Engineer: The target is CcmA, the ATP-binding export protein of cytochrome c biogenesis: MLEIRNVTCIRDERVLFERLNFTISDGELIQIEGQNGAGKTTLLRIIAGLGYADEGDIFWKNESIKQNREEFHSDLLFLGHHTGVKRELTAFENLAFYQSMHDNYNEAAIWDALARVGLAGREDVAAGQLSAGQQRRVALARLWLSNHKLWILDEPLTAIDKQGVKVLEKLFMDHAKQGGIVLLTTHQDLFIDSNELKKIRLGE

The starting minibinder has 81 residues: NRESLRELKKFLEEMMERVKNSALRVYLFEMIDEIEYMIEEGEDSEREIKEFVKFVEDMLDDFGADDLLKEIRKFLEEKLR

Computed backbone of the complex, before any changes:
């Protein structure tokens, strides 16, 4: 269970949001909505423990994330606006680097994840030689490698075609069905024919 | 300015390579990614950089990384004026 309690954010003397309160339960898919500039990215960063809130706290499993950063991090996958892809490393090496930071290296899993995002045959190409969309797919491959319960995803569908969106929808749904949490922003319409996606709107 | 952000990025990259605590390494990795975002969006004012550095200092303090805290404070005094 993730709890946002009395969170206020002020940037450049503007109140982006004030006294936000909501709870996200296991198995929920949540979209943060709002106009550009309403603070969606900033809110995701605060919830992920990567940004500063002027008031309030974030609680994970009933503990403030400030008091238990290591446990929170072990449960969290954050996919930010940028891919975090190192241009001098190959697609495979990027994922191996990320896995080694989490003490979770599995070569076969890396090959499978790259195939699932459409990079089979390009695993040994330096990331700087890949297109922007291909670099994004390297970052998205992390989702298939994840044992993290909480996924916080900032615009994960940027530059993804319609078929790729359907693949990710299934992945998000499968994660939620296993008791995981998906919290995301997107400009794309997700789960149009379903009520599985709950929405929280900023800027009202 | 962007030059200060690039120096900060390099500083954090070098710090991350020396850190053994896996959770701290991942936080540093995400902070480096945030700097790249700030550069691309033009969020490079002295105020924004100082707020970011303060956040990194608070994180290092939570991990008890006193030597690294001294390093980043020296960086702030020398590079960010």
């Amino acid at each position: 269970m993730l709890e946002i309690r009395n969170v206020t954010c002020i940037r450049d003397e503007r109140v982006l949001f004030e006294r936000l309160n909501f709870t996200i339960s296991d198995g929920e898919l949540i979209q943060i909505e709002g106009q550009n500039g309403a603070g969606k990215t900033t809110l995701l960063r605060i919830i992920a423990g990567l940004g500063y809130a002027d008031e309030g706290d974030i609680f994970w499993k009933n503990e403030s994330i400030k008091q238990n950063r290591e446990e929170f991090h072990s449960d969290l996958l954050f996919l930010g606006h940028h891919t975090g892809v190192k241009r001098e490393l190959t697609a495979f090496e990027n994922l191996a680097f990320y896995q080694s930071m989490h003490d979770n290296y599995n070569e076969a899993a890396i090959w499978d994840a790259l195939a699932r995002v459409g990079l089979a045959g390009r695993e040994d190409v330096a990331a700087g030689q890949l297109s922007a969309g291909q670099q994004r797919r390297v970052a998205l491959a992390r989702l298939w490698l994840s044992n993290h319960k909480l996924w916080i995803l900032d615009e994960p569908l940027t530059a993804i075609d319609k078929q790729g969106v359907k693949v990710l929808e299934k992945l998000f749904m499968d994660h939620a069905k296993q008791g995981g949490i998906v919290l995301l922003t997107t400009h794309q319409d997700l789960f149009i024919d379903s009520n599985e996606l709950k929405k929280i709107r900023l800027g009202e | 300015n962007r030059e200060s952000l690039r120096e900060l990025k390099k500083f954090l990259e070098e710090m991350m390579e020396r850190v053994k605590n896996s959770a701290l390494r991942v936080y540093l990795f995400e902070m480096i990614d945030e700097i790249e975002y700030m550069i691309e969006e033009g969020e490079d004012s002295e105020r924004e950089i100082k707020e970011f550095v303060k956040f990194v200092e608070d994180m290092l303090d939570d991990f008890g990384a006193d030597d690294l805290l001294k390093e980043i404070r020296k960086f702030l005094e020398e590079k960010l004026r």

Where does it sit?

Analyst: Its second helix runs across target L50, H73, H82, F97 and M101, while its third lies along target D12, G51, R69 and E70. Every structure and binding outcome here is computed, not measured. The starting design is our first reference.

Engineer: Binder Y27 rests against target L50, R69 and H73. Is the predicted effect of Y27L on affinity positive, negative or null?

Analyst: Null. Leucine keeps only H73, but binder R47 and E51 pick up target Y52, which may compensate.

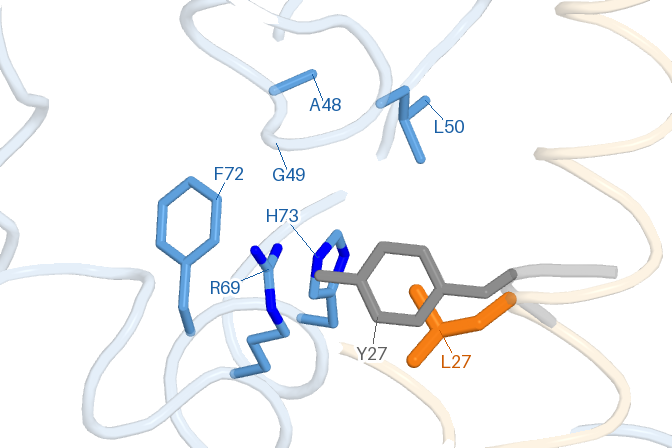
Y27L near target L50, R69 and H73, with the old side chain gray, the new one orange and target residues blue. Only one of the repeated predictions is pictured each time, with dashes for its possible hydrogen bonds; only those that persist from model to model count as bonds in the text.

Engineer: Binder F29 lies on target G84, F97 and M101, and F63 on R69 and E70. Binder M16 and R25 graze target F97 and M101, respectively. How does M16W/R25L/F29S/F63K affect predicted binding strength?

Analyst: It is essentially unaffected, though the binder shifts. W16 covers target H82 and G84 through K86, L25 reaches K86, F97 and Y98, and S29 hydrogen-bonds to H82. K63 hardly meets the target. The new hydrophobic contacts may offset those of the lost phenylalanines.

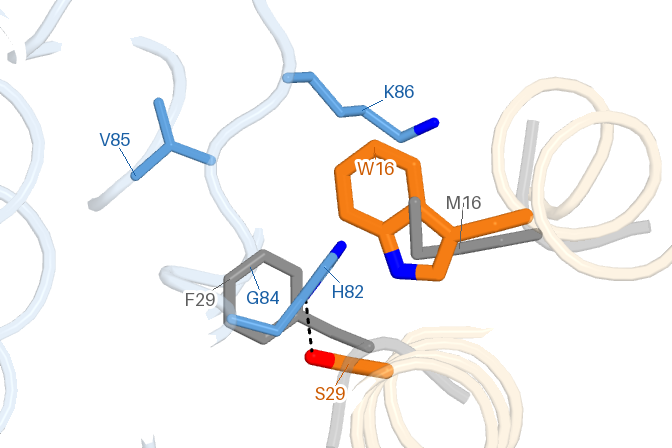
M16W and F29S near target H82, G84, V85 and K86, with the old binder laid onto the new pose.

Engineer: Binder E36 leans on target H82. Does E36Q enhance modelled binding?

Analyst: No, it is about unaltered. Glutamine only brushes H82, suggesting that this contact contributes little.

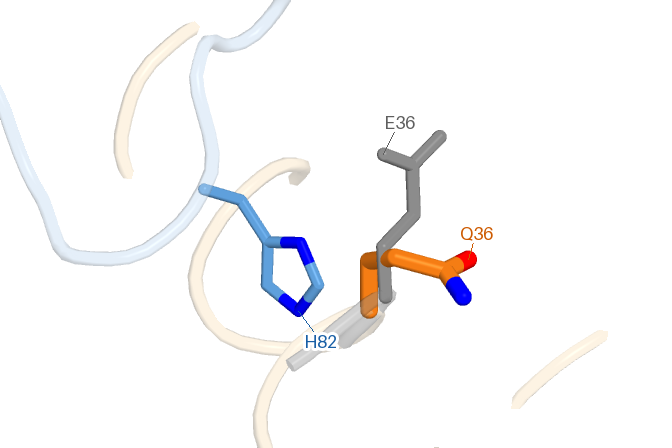
E36Q beside target H82.

Engineer: Binder S22 skims target M101 and D103, A23 touches E70, E40 hydrogen-bonds to H82, and R47 forms a salt bridge with D12. Is S22K/A23N/E40T/R47Y expected to help or hurt binding?

Analyst: It hurts. The candidate has no reliable placement on the target, so contacts cannot explain the loss or single out a substitution.

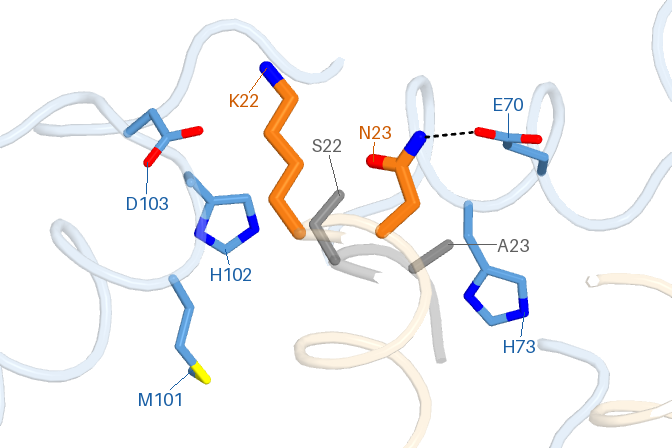
A23N and S22K near target E70, H73, M101 and D103.

Engineer: True or false: R47V alone, at the residue paired with target D12, would outperform the reference in predicted binding.

Analyst: False, the two would tie. Valine makes no lasting target contact, so the salt bridge seems dispensable, perhaps because water competes for both charges.

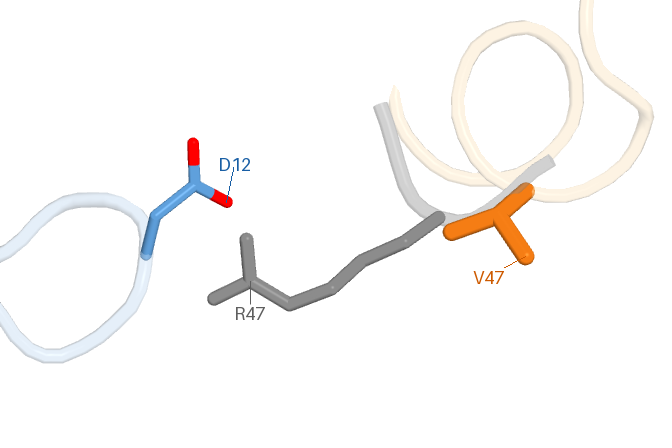
R47V beside target D12.

Engineer: Binder E30 touches target L50 and pairs with R142, while E34 pairs with R45. Binder N21 and M31 lightly touch target E70 and L50, respectively. Which way does N21K/E30I/M31R/E34Y move predicted affinity?

Analyst: Downward, and the binding arrangement becomes uncertain. Removing two acids and adding two bases near target arginines could be unfavorable, but that is conjecture.

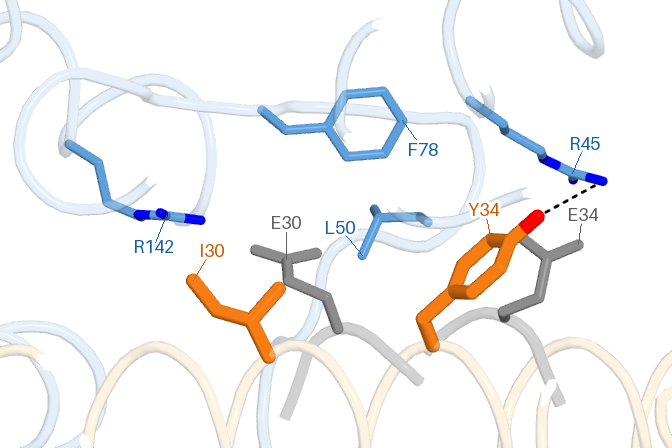
E34Y and E30I near target R45, L50, F78 and R142.

Engineer: Back at the binder's salt bridge to target D12, what is the computed impact of R47A on binding strength?

Analyst: Practically none. Alanine leaves D12 unpartnered, and binder E51 settles against target Y52. As with valine, the arginine appears expendable.

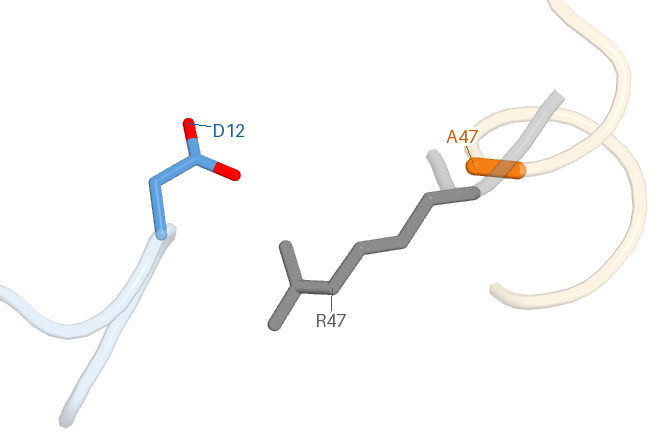
R47A beside target D12.

Engineer: Binder R25 grazes target M101, F29 covers G84, F97 and M101, and E30 and E34 pair with R142 and R45. Does R25Q/F29Y/E30Q/E34Q enhance predicted binding?

Analyst: No, it stays level. Q25 makes no consistent contact and Y29 lies on target G84 and K86. Both salt bridges go, but Q30 and Q34 touch target L50, and Q34 hydrogen-bonds to R45. Neutral polar groups seem adequate in this combination.

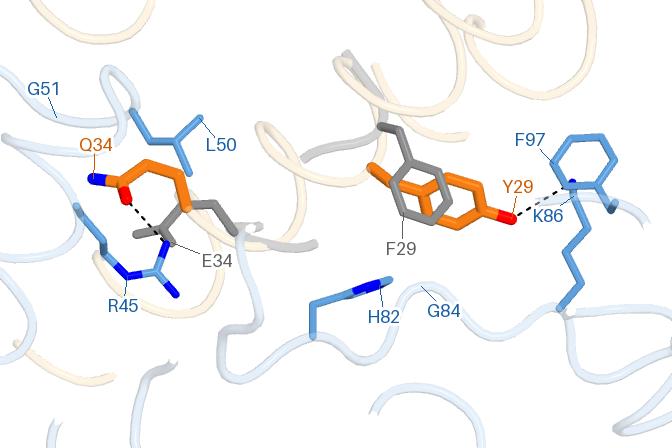
F29Y and E34Q near target R45, L50, G84 and K86.

Engineer: Binder D33 touches target H82 and hydrogen-bonds to the G84 backbone. Binder E40 bonds to target H82, R47 pairs with D12, and F63 rests on R69 and E70. Should D33M/E40D/R47T/F63I help or hurt modelled binding?

Analyst: Neither. D40 and I63 lose steady contact, and T47 scarcely reaches target D12. M33 spreads over target G84, V85 and K86, and binder E36 gains a salt bridge to K86, possibly balancing the losses.

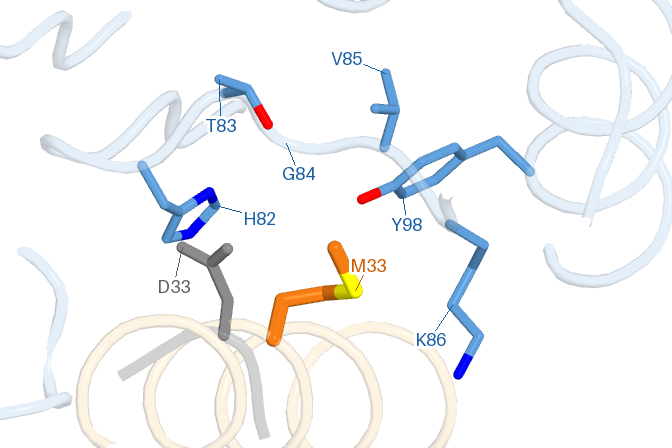
D33M near target H82, G84, V85 and K86.

Engineer: Binder R25 and E41 just reach target M101 and H81, F29 sits on G84, F97 and M101, and E34 pairs with R45. True or false: R25M/F29L/E34I/E41V is predicted to beat the reference.

Analyst: False, they are about even. M25 meets target M101, L29 covers F97, Y98 and M101, I34 lies on R45 and L50, and V41 stays clear. Added nonpolar contact may be traded against lost polar bonds. The starting design remains the reference.

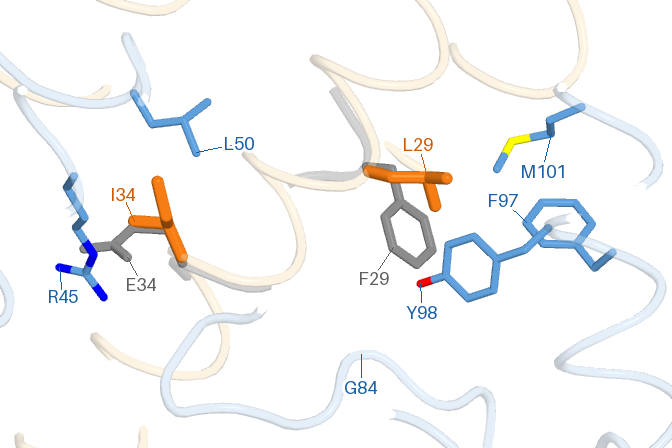
F29L and E34I near target R45, L50, F97, Y98 and M101.

Engineer: Binder V26 sits against target H73 and H102. Is the predicted effect of V26F positive, negative or null?

Analyst: Strongly positive, and this candidate becomes the reference. F26 rests on target H73, and binder F29 gains Y98, even as the E30 salt bridge to target R142 disappears. The contacts alone don't explain so large a gain, but the broad ring plausibly fills space that valine leaves empty.

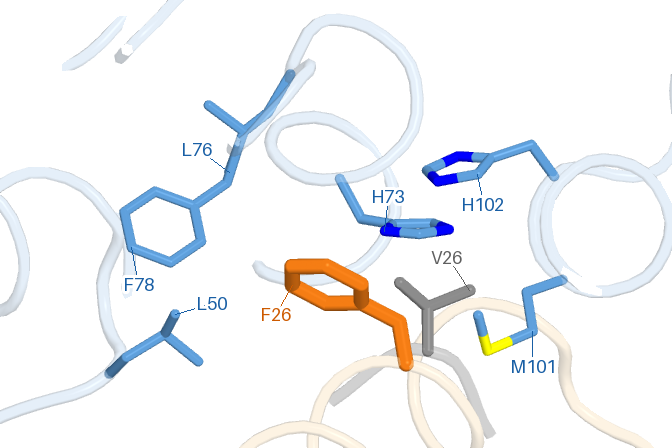
V26F among target L50, H73, L76, F78, M101 and H102.

Engineer: In that reference, binder S22 skims target H73 and M101, and F55 lies on L50, G51 and Y52. Binder M38 and F52 have no regular target contact. What does S22P/M38V/F52I/F55A do to computed binding strength?

Analyst: It increases greatly, so all four join V26F in the reference. P22 and F26 now touch target M101, and A55 keeps only G51. Binder Y27 gains target G49 and a hydrogen bond to the A48 backbone. Alanine may make room for Y27, and proline may suit the start of the helix, but no substitution can be credited separately.

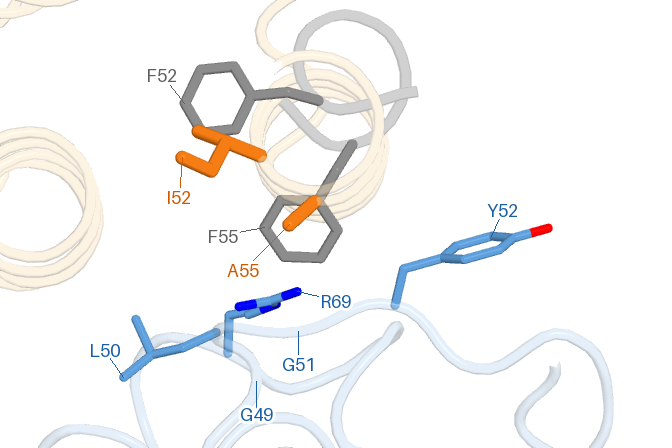
F55A and F52I near target G49, L50, G51 and Y52.

Engineer: Binder F63 still lies along target R69 and E70. Does F63L enhance predicted binding?

Analyst: No, it diminishes it. Leucine touches the same pair, but binder Y27 loses target A48 and G49, and E30 loses a hydrogen bond to target Y98. The ring may help seat this reference, although earlier combinations on the starting design tolerate its loss.

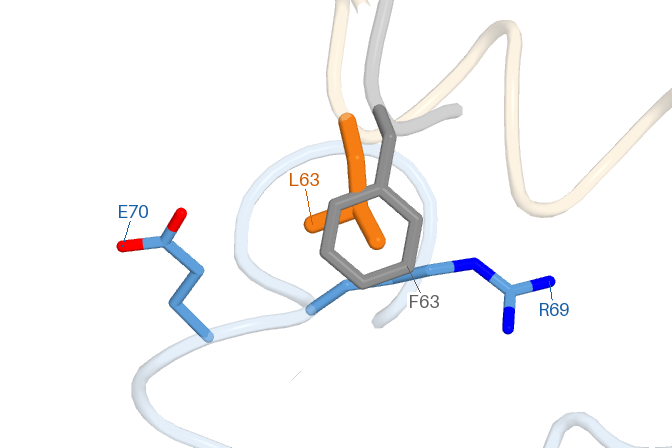
F63L beside target R69 and E70.

Engineer: Binder A23 touches target E70 and H73, F26 covers H73, M101 and H102, D33 hydrogen-bonds to H82, and K54 rests on Y52. Does A23T/F26Y/D33N/K54N help or hurt in the prediction?

Analyst: It hurts, despite new contacts. T23 hydrogen-bonds to target E70, Y26 adds Y98, N33 trades H82 for G84 and K86, and N54 keeps Y52. Burying the tyrosine hydroxyl or losing the H82 bond could be costly, but their effects are not separable.

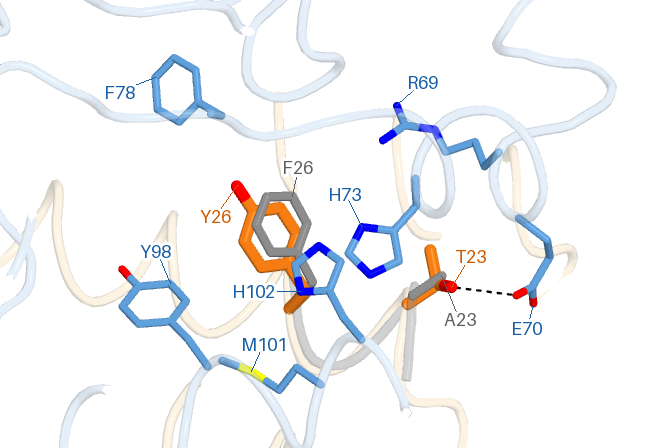
F26Y and A23T near target E70, H73, Y98, M101 and H102.

Engineer: Binder D62 touches target K66 and forms a salt bridge with R69. True or false: D62M would outperform the reference in modelled binding.

Analyst: False, it would fall far short. Methionine keeps only K66, and binder P22 and F26 lose target M101. An acid beside these two positive side chains probably anchors the third helix and steadies the wider interface.

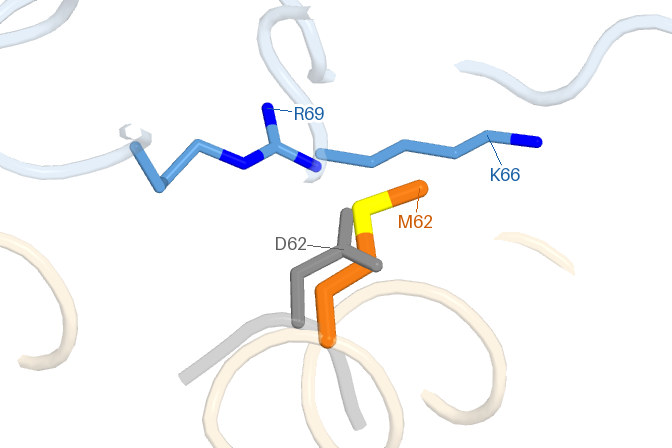
D62M beside target K66 and R69.

Engineer: Binder F29 covers target K86, F97, Y98 and M101, E36 pairs with K86, K54 rests on Y52, and F63 on R69 and E70. What is the expected effect of F29I/E36D/K54R/F63V on affinity?

Analyst: Negative, and the binder moves. I29 loses target K86, D36 keeps its salt bridge, and R54 adds a backbone hydrogen bond with target Y52. V63 loses steady contact, and binder N21 and A23 leave target E70. Shrinking both aromatics may loosen the fit, consistent with F63L, though any of the four could contribute.

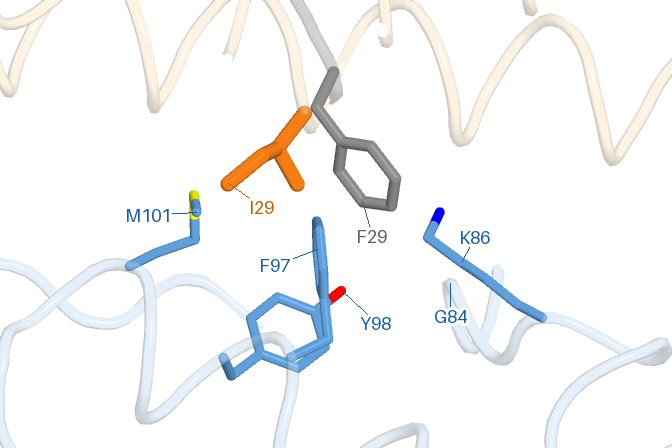
F29I near target K86, F97, Y98 and M101.

Engineer: Which design comes out best overall?

Analyst: The one carrying S22P/V26F/M38V/F52I/F55A. It has a confidently modelled interface and is predicted to bind far better than the start.

Its sequence is: NRESLRELKKFLEEMMERVKNPALRFYLFEMIDEIEYVIEEGEDSEREIKEIVKAVEDMLDDFGADDLLKEIRKFLEEKLR

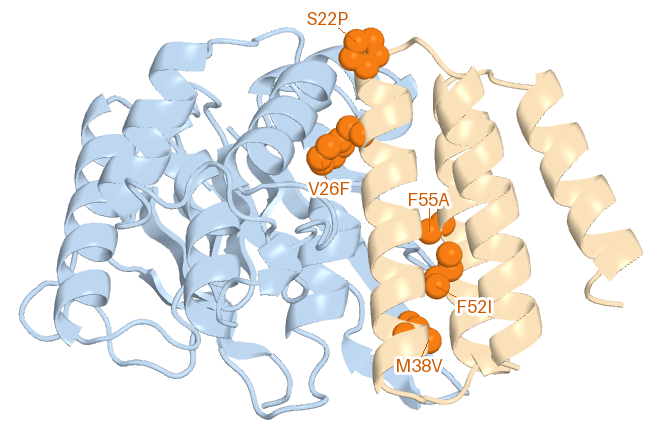
The final complex, with the target pale blue, the binder pale orange and side chains that differ from the start as orange spheres.

Engineer: What does this target want from a binder?

Analyst: The predictions most clearly favor phenylalanine at binder 26 against target H73, M101 and H102, an acid at 62 against K66 and R69, and phenylalanine at 63 along R69 and E70. They favor P22, V38, I52 and A55 as a set, with binder Y27 reaching the target A48 backbone. Binder F29 supplies hydrophobic cover for target F97, Y98 and M101, though the starting design tolerates replacements in combination.

On that starting design, the charges at binder 36 and 47 look optional. On the best design, the predictions argue against losing the charge at 62, shrinking the ring at 63, or assuming that extra hydrogen bonds will pay for a changed fit.